User: How does this starting minibinder sit on its target, a DUF1844 domain-containing protein from Balneolales?

Target: MSDQPAGNGEKLNTDQQQQLLFVMLIQQHEQIAMMGMGKLQNPASGKSERDLKSAKYAIDTLIMIEKFTEGNLPNELHSYLKQTLTNLRLNYADEKKRGDSEKPDSVKDKKDDSSDKSGKEES

Starting binder: QSEKEELIEKLENQLKIYIKALKEAEKELKEIEGDPEKEEERRRIRFDITYLKHEIRSLKAMLRILQ

Here is the predicted structure of the unmutated complex.
Amino acid sequence: MSDQPAGNGEKLNTDQQQQLLFVMLIQQHEQIAMMGMGKLQNPASGKSERDLKSAKYAIDTLIMIEKFTEGNLPNELHSYLKQTLTNLRLNYADEKKRGDSEKPDSVKDKKDDSSDKSGKEES
Amino acid sequence: QSEKEELIEKLENQLKIYIKALKEAEKELKEIEGDPEKEEERRRIRFDITYLKHEIRSLKAMLRILQ
């Protein structure tokens, strides 16, 4: 009748609670990045709009988390974070290329190439 | 039923539902793939597919944590 396993099967222990929070934190930033890349709909506006600066910020936040948790994550969380970042970096590179090829051929503010000839090697 | 067992069961049920929804969304997208009048619907389905794939991966990670 009383089959209480020593592993506290009735409640999440603190470590499990923290690991679940970590997954939710990663997922939240993943969603922000995907919305910024125009690949998820923004729930507040009902539209998907590209904001690559916001996407980059969310990705950089995850990179910072990876750096500051290095060597300290259980294998499952490390794998989850790494796979998330790999996917986001690939998507960001693709979206950056789309933006670059749609760069205005920018007759507007262009000329910085021509003004940079102040010297050959400015080391 | 314990709090942990209830959470596991909830996550497992959500995972089953999302996997089924993903398969149905992928099938629907394929069925309207070449229809020029359905571009807005294809776009909405792609958003759903993206959302479902990410939710499924998160649910699987949470279930592995809970064992």

Expert: Its second helix supplies most of the interface. Binder Met62, Ile65 and Leu66 cover a hydrophobic patch around target Leu20. Binder His54, Glu55, Arg57 and Ser58 make polar contacts around target Gln27 and Glu30, while binder Phe47 rests on the target's Lys39 loop. From the first helix, binder Lys4 meets target Glu10 and Leu12.

All structures and binding changes here are predictions, not measurements.

User: What happens to the binder with alanine in place of Phe47, glutamine in place of Glu55 and aspartate in place of Arg57?

Expert: This mutant is predicted to bind much more weakly. No reliable pose emerges, so its contacts are unknown. Binder Arg57 originally pairs with target Glu30, and aspartate could turn that attraction into repulsion, but no substitution is isolated.

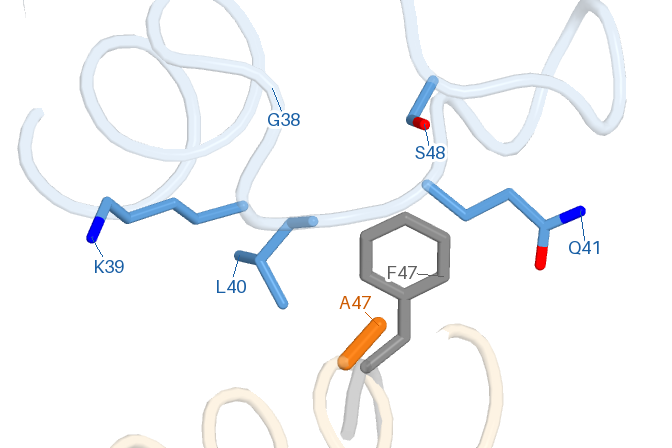
Alanine (orange) in place of Phe47 (gray), overlaid on the earlier pose, near target Lys39, Leu40 and Gln41 (blue). Throughout, dashed lines are the polar contacts of just the one model drawn; the discussion ignores those that don't recur across predictions.

User: And arginine in place of Asp48, with glutamine in place of Glu55?

Expert: The modelled interface deteriorates. Binder Glu55 hydrogen-bonds to target Gln27 and Gln31, whereas glutamine keeps only the first. Binder position 48 has no lasting partner either way. The starting design remains the incumbent, the best so far.

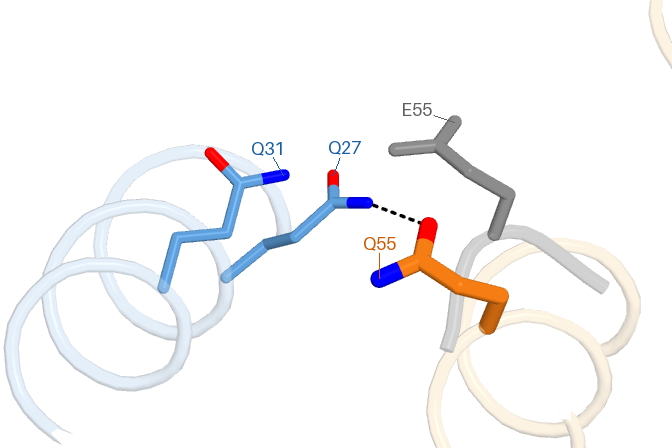
Glutamine in place of Glu55, beside target Gln27 and Gln31.

User: What about phenylalanine in place of Lys4, alanine in place of Glu55 and aspartate in place of Ser58?

Expert: It is predicted to bind more weakly, in a different pose. Binder Phe4 lies against target Leu12, Gln17 and Leu20, but the backbone bond to target Glu10 disappears. Binder positions 55 and 58 also lose their hydrogen bonds to target Gln27, which the added packing may not repay.

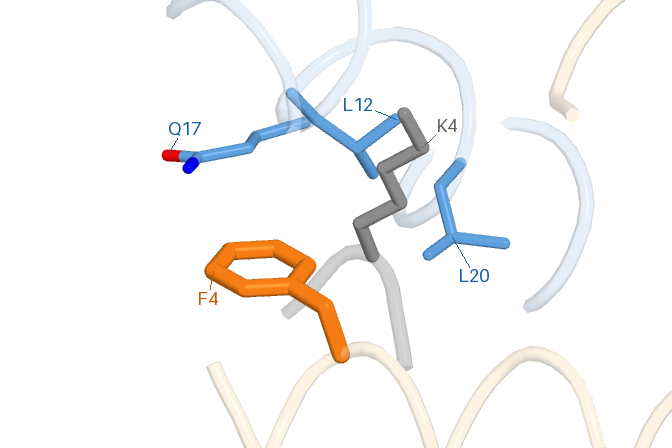
Phenylalanine in place of Lys4, near target Leu12, Gln17 and Leu20, with the old binder overlaid on the new pose.

User: How about glycine in place of Ser58 and leucine in place of Ala61?

Expert: The modelled interface improves, and this mutant becomes the incumbent. Where alanine meets only target Tyr80, leucine also reaches target Val23, Glu76 and Leu77, plausibly filling a largely hydrophobic hollow. Glycine gives up a hydrogen bond to target Gln27 but may make room for the helix to settle. The pose shifts, and binder Glu40 and Arg43 form salt bridges with target Arg98 and Asp94, respectively. The credit belongs to the two substitutions together.

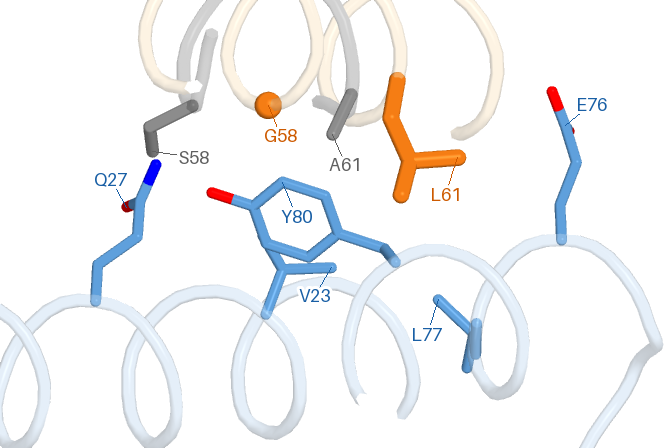
Leucine in place of Ala61 and glycine in place of Ser58, among target Val23, Gln27, Leu77 and Tyr80.

User: What follows from arginine in place of Glu40, tyrosine in place of His54 and leucine in place of Ile65?

Expert: The modelled interface deteriorates sharply. The charge reversal removes the bridge to target Arg98. Binder His54, now nestled against target Tyr80 and Gln83 and hydrogen-bonded to target Thr84, gives way to a tyrosine facing target Glu30 and Asn87. Leucine loses isoleucine's packing against target Gln16 and Leu20. Any of these could contribute.

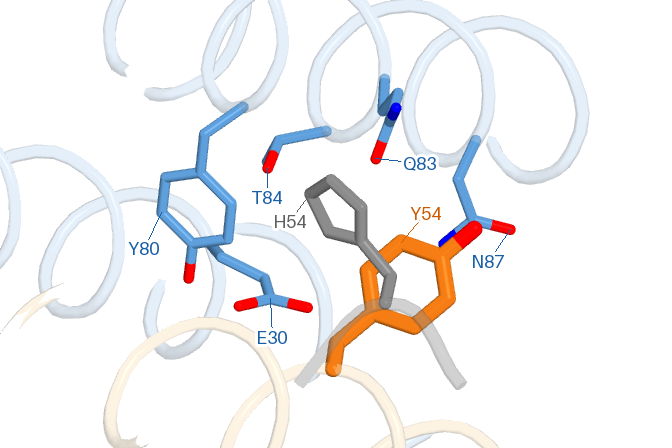
Tyrosine in place of His54, near target Glu30, Tyr80, Thr84 and Asn87.

User: And glutamine in place of Phe47, with tyrosine in place of Ile65?

Expert: This pair is predicted to bind more weakly. Glutamine trades ring packing for hydrogen bonds to target Lys39 and Asp94. Tyrosine leaves target Gln16 and reaches target Leu77, which binder Leu61 no longer touches, so the larger ring may crowd its neighbour.

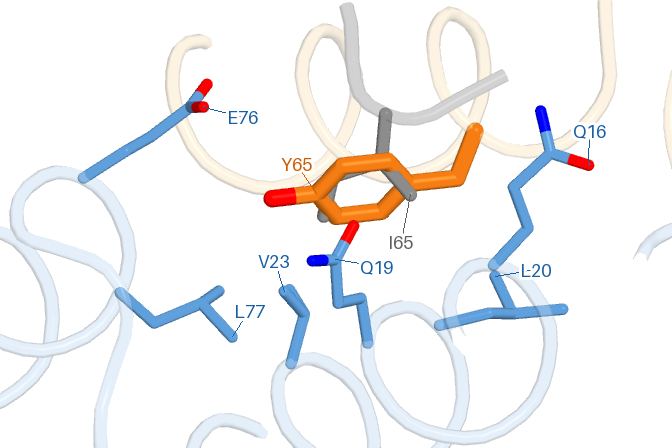
Tyrosine in place of Ile65, near target Gln16, Gln19, Leu20 and Leu77.

User: What of histidine in place of Arg43, leucine in place of Phe47 and phenylalanine in place of Met62?

Expert: Predicted binding is far weaker. The salt bridge to target Asp94 becomes a hydrogen bond, and leucine loses the contact with target Asn91. Phenylalanine meets target Leu20, Val23 and Met24 just as methionine does, though a rigid ring may fit less comfortably. The contacts do not fully explain so large a drop.

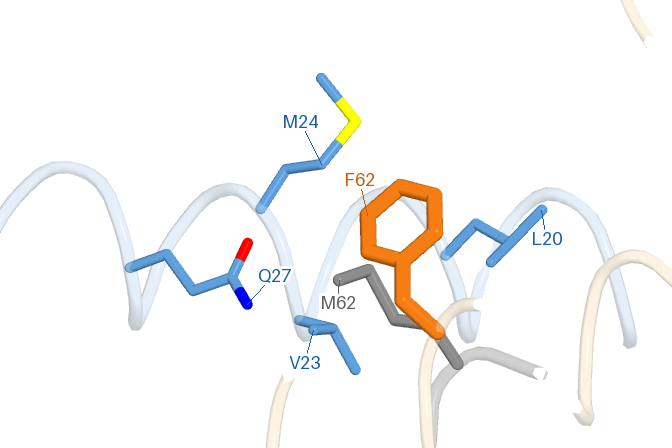
Phenylalanine in place of Met62, beside target Leu20, Val23 and Met24.

User: Suppose the binder has threonine in place of Lys4, leucine in place of Tyr51 and glutamine in place of Arg57?

Expert: The modelled interface deteriorates greatly. Binder Tyr51 spans target Glu30, Met34 and Leu40, while leucine reaches only the methionine. Glutamine loses arginine's hydrogen bond to target Ser79 and merely grazes target Tyr80. Threonine bonds to the backbone of target Glu10 but loses lysine's packing. These shorter side chains seem to cover too little.

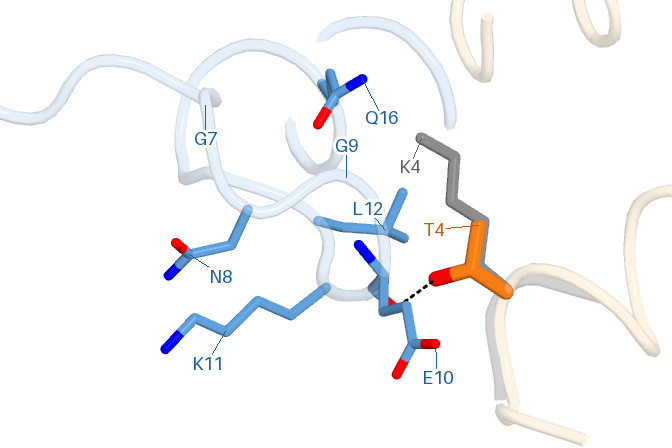
Threonine in place of Lys4, near target Glu10 and Leu12.

User: What about lysine in place of Glu3 and aspartate in place of Glu40?

Expert: Predicted binding is essentially unchanged, and the incumbent stays. Binder position 3 has no stable partner before or after. The shorter aspartate loses the bridge to target Arg98, suggesting that this bridge is dispensable.

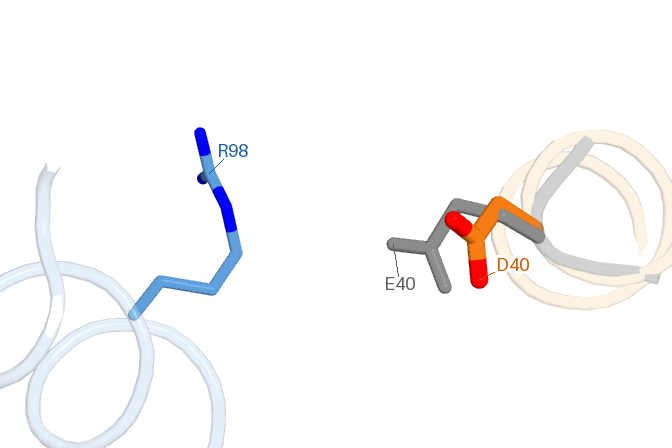
Aspartate in place of Glu40, with target Arg98.

User: And tyrosine in place of His54, asparagine in place of Gly58 and histidine in place of Gln67?

Expert: The mutant is predicted to bind more weakly. Asparagine gains hydrogen bonds to target Gln27 and Tyr80, but tyrosine again leaves the site around target Thr84. The pose shifts, and the bridges to target Asp94 and Arg98 go. Binder position 67 only brushes target Gln16 either way. The new bonds apparently do not offset the rearrangement.

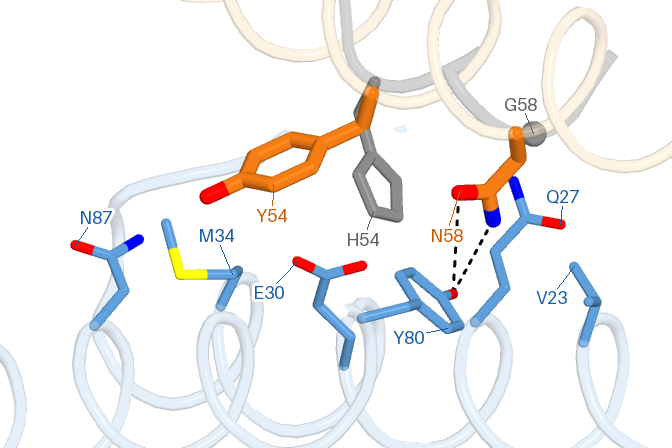
Tyrosine in place of His54 and asparagine in place of Gly58, near target Gln27, Glu30 and Tyr80, with the old binder overlaid on the new pose.

User: How does methionine in place of Glu40 fare with phenylalanine in place of Leu61?

Expert: The modelled interface deteriorates. Methionine loses the bridge to target Arg98, but that loss seems tolerable with aspartate. Suspicion therefore falls on phenylalanine, which touches the same target residues as leucine and may be too bulky for the hollow.

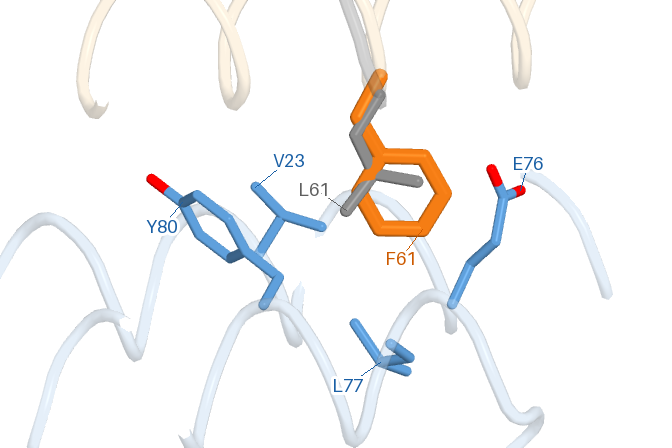
Phenylalanine in place of Leu61, among target Val23, Glu76, Leu77 and Tyr80.

User: And aspartate in place of Glu40, with serine in place of His54?

Expert: Weaker binding is predicted. Since the same aspartate appears in the neutral mutant, serine is the likelier cause. It hydrogen-bonds to target Glu30 but gives up histidine's contacts with target Tyr80, Gln83 and Thr84, a site that seems to suit a compact polar ring.

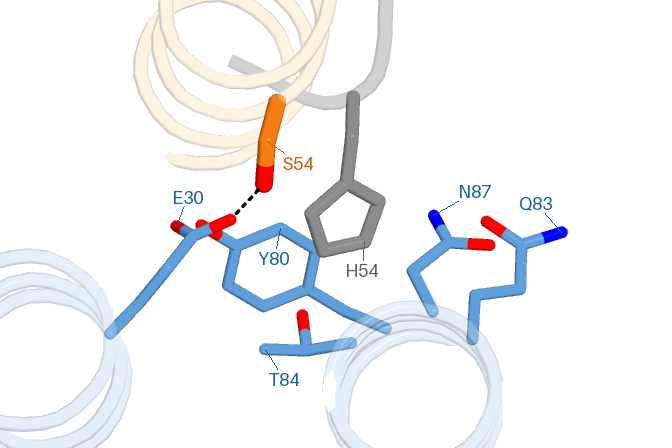
Serine in place of His54, near target Glu30, Tyr80, Gln83 and Thr84.

User: What happens with alanine in place of Lys4, leucine in place of Phe47 and glutamine in place of Leu61?

Expert: It is predicted to bind far more weakly. Glutamine bonds to target Glu76 but abandons leucine's packing, probably a poor exchange in a hydrophobic hollow. Alanine scarcely reaches target Leu12. The pose shifts, with binder Leu47 meeting target Lys39 instead of Asn91 and Asp94. Their separate costs are unknown.

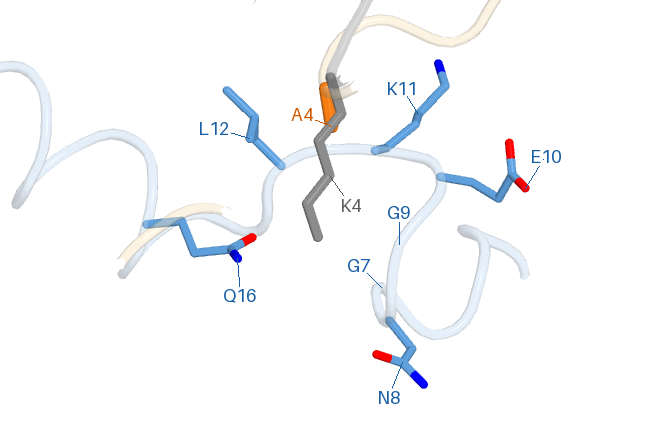
Alanine in place of Lys4, near target Glu10 and Leu12.

User: What of aspartate in place of Glu40, aspartate in place of Arg44 and arginine in place of Asp48?

Expert: This mutant is predicted to bind more tightly, and all three substitutions enter the incumbent. Binder Arg44 has no steady partner, whereas aspartate there forms salt bridges with target Lys39 and Arg98. That plausibly outweighs its nearness to target Asp94 and Glu95, though its effect is not isolated. Binder Asp40 loses the Arg98 bridge to the target and sits near target Glu102, while binder Arg48 skims target Lys39.

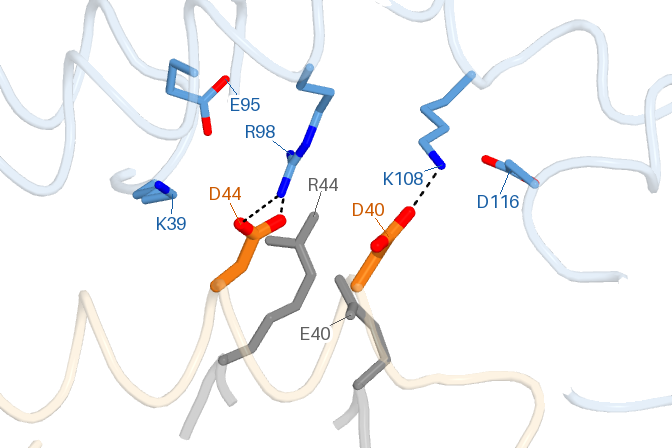
Aspartate in place of both Arg44 and Glu40, near target Lys39, Glu95 and Arg98.

User: How about aspartate in place of Glu39 and methionine in place of Arg64?

Expert: The modelled interface holds about level, so the incumbent stands. Binder position 39 makes no lasting contact in either form. Methionine loses the salt bridge to target Glu76, which apparently adds little.

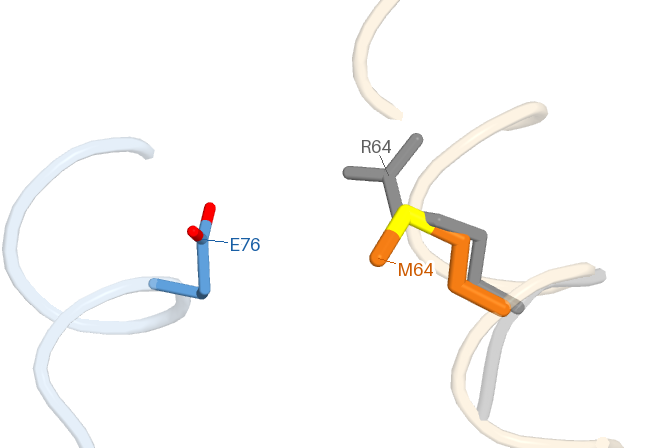
Methionine in place of Arg64, with target Glu76.

User: And arginine in place of Lys4, with glycine in place of Arg43?

Expert: The modelled interface deteriorates severely. Arginine still meets target Glu10 and Leu12, but glycine loses the bridge to target Asp94, and binder Asp44 parts from target Lys39. Glycine may also loosen this stretch of helix.

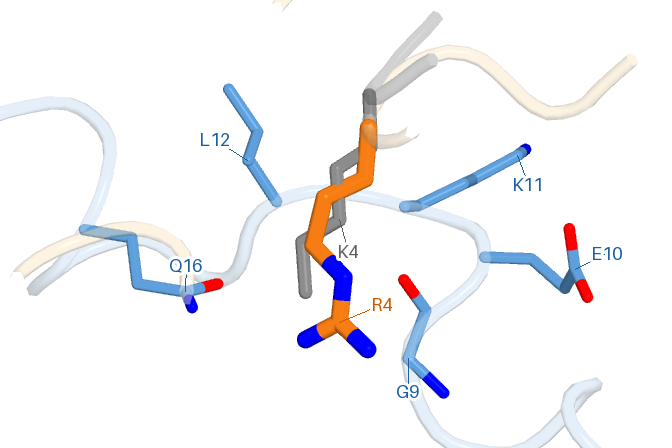
Arginine in place of Lys4, near target Gly9, Glu10 and Leu12.

User: What about alanine in place of Phe47 and glutamine in place of Glu55?

Expert: The mutant is predicted to bind more tightly and becomes the incumbent. Binder Glu55 sits near the like-charged target Glu30; neutral glutamine hydrogen-bonds to it while keeping hold of target Gln27, plausibly relieving repulsion. Alanine touches target Lys39, giving up the ring's contacts with target Leu90, Asn91 and Asp94, and binder Arg43 loses its salt bridge. Both substitutions also occur in unfavorable mutants of the starting design, so their value probably depends on pose and accompanying changes.

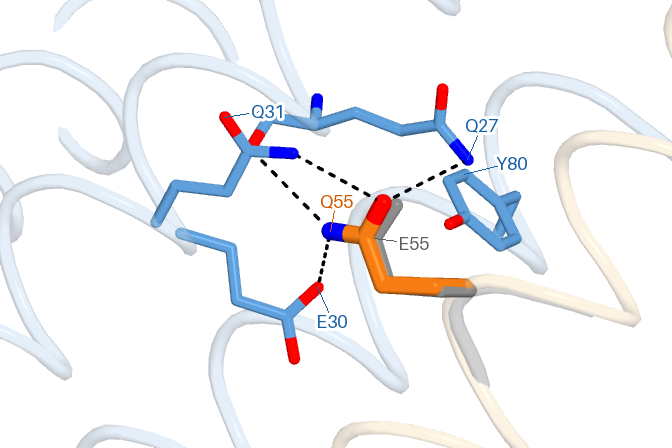
Glutamine in place of Glu55, near target Gln27, Glu30 and Gln31.

User: Which design comes out best overall?

Expert: This incumbent, which is predicted to bind far more tightly than the start. It carries Asp40, Asp44, Ala47, Arg48, Gln55, Gly58 and Leu61.

Final binder: QSEKEELIEKLENQLKIYIKALKEAEKELKEIEGDPEKEDERRDIRARITYLKHQIRGLKLMLRILQ

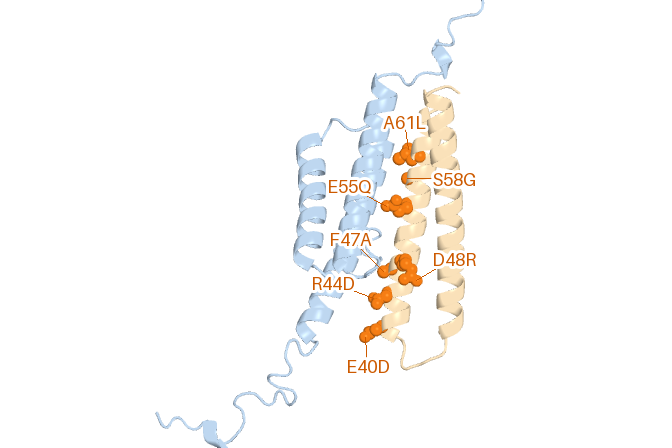
The final complex, with the target pale blue, the binder pale orange and side chains that differ from the start as orange spheres.

User: What does this target want from a binder?

Expert: The predictions favor a helix with hydrophobic, polar and charged zones, though each position's role is inferred from combined substitutions.

At the hydrophobic end, they favor binder Leu61 against target Val23 and Tyr80, paired with tiny binder Gly58, and binder Met62 and Ile65 around target Leu20. In the middle, binder Tyr51 offers a broad ring to target Met34, binder His54 a compact polar ring to target Thr84, and binder Gln55 a neutral amide to target Gln27 and Glu30. At the charged end, acidic binder Asp44 pairs with target Lys39 and Arg98, and a small residue suffices at binder position 47. The binder's Lys4, Arg43 and Arg57 seem worth keeping, whereas salt bridges from its positions 40 and 64 look optional.

The predictions disfavor binders carrying aromatic rings at 61, 62 or 65, glutamine at 61, tyrosine or serine at 54, or shorter side chains at 43, 51 or 57.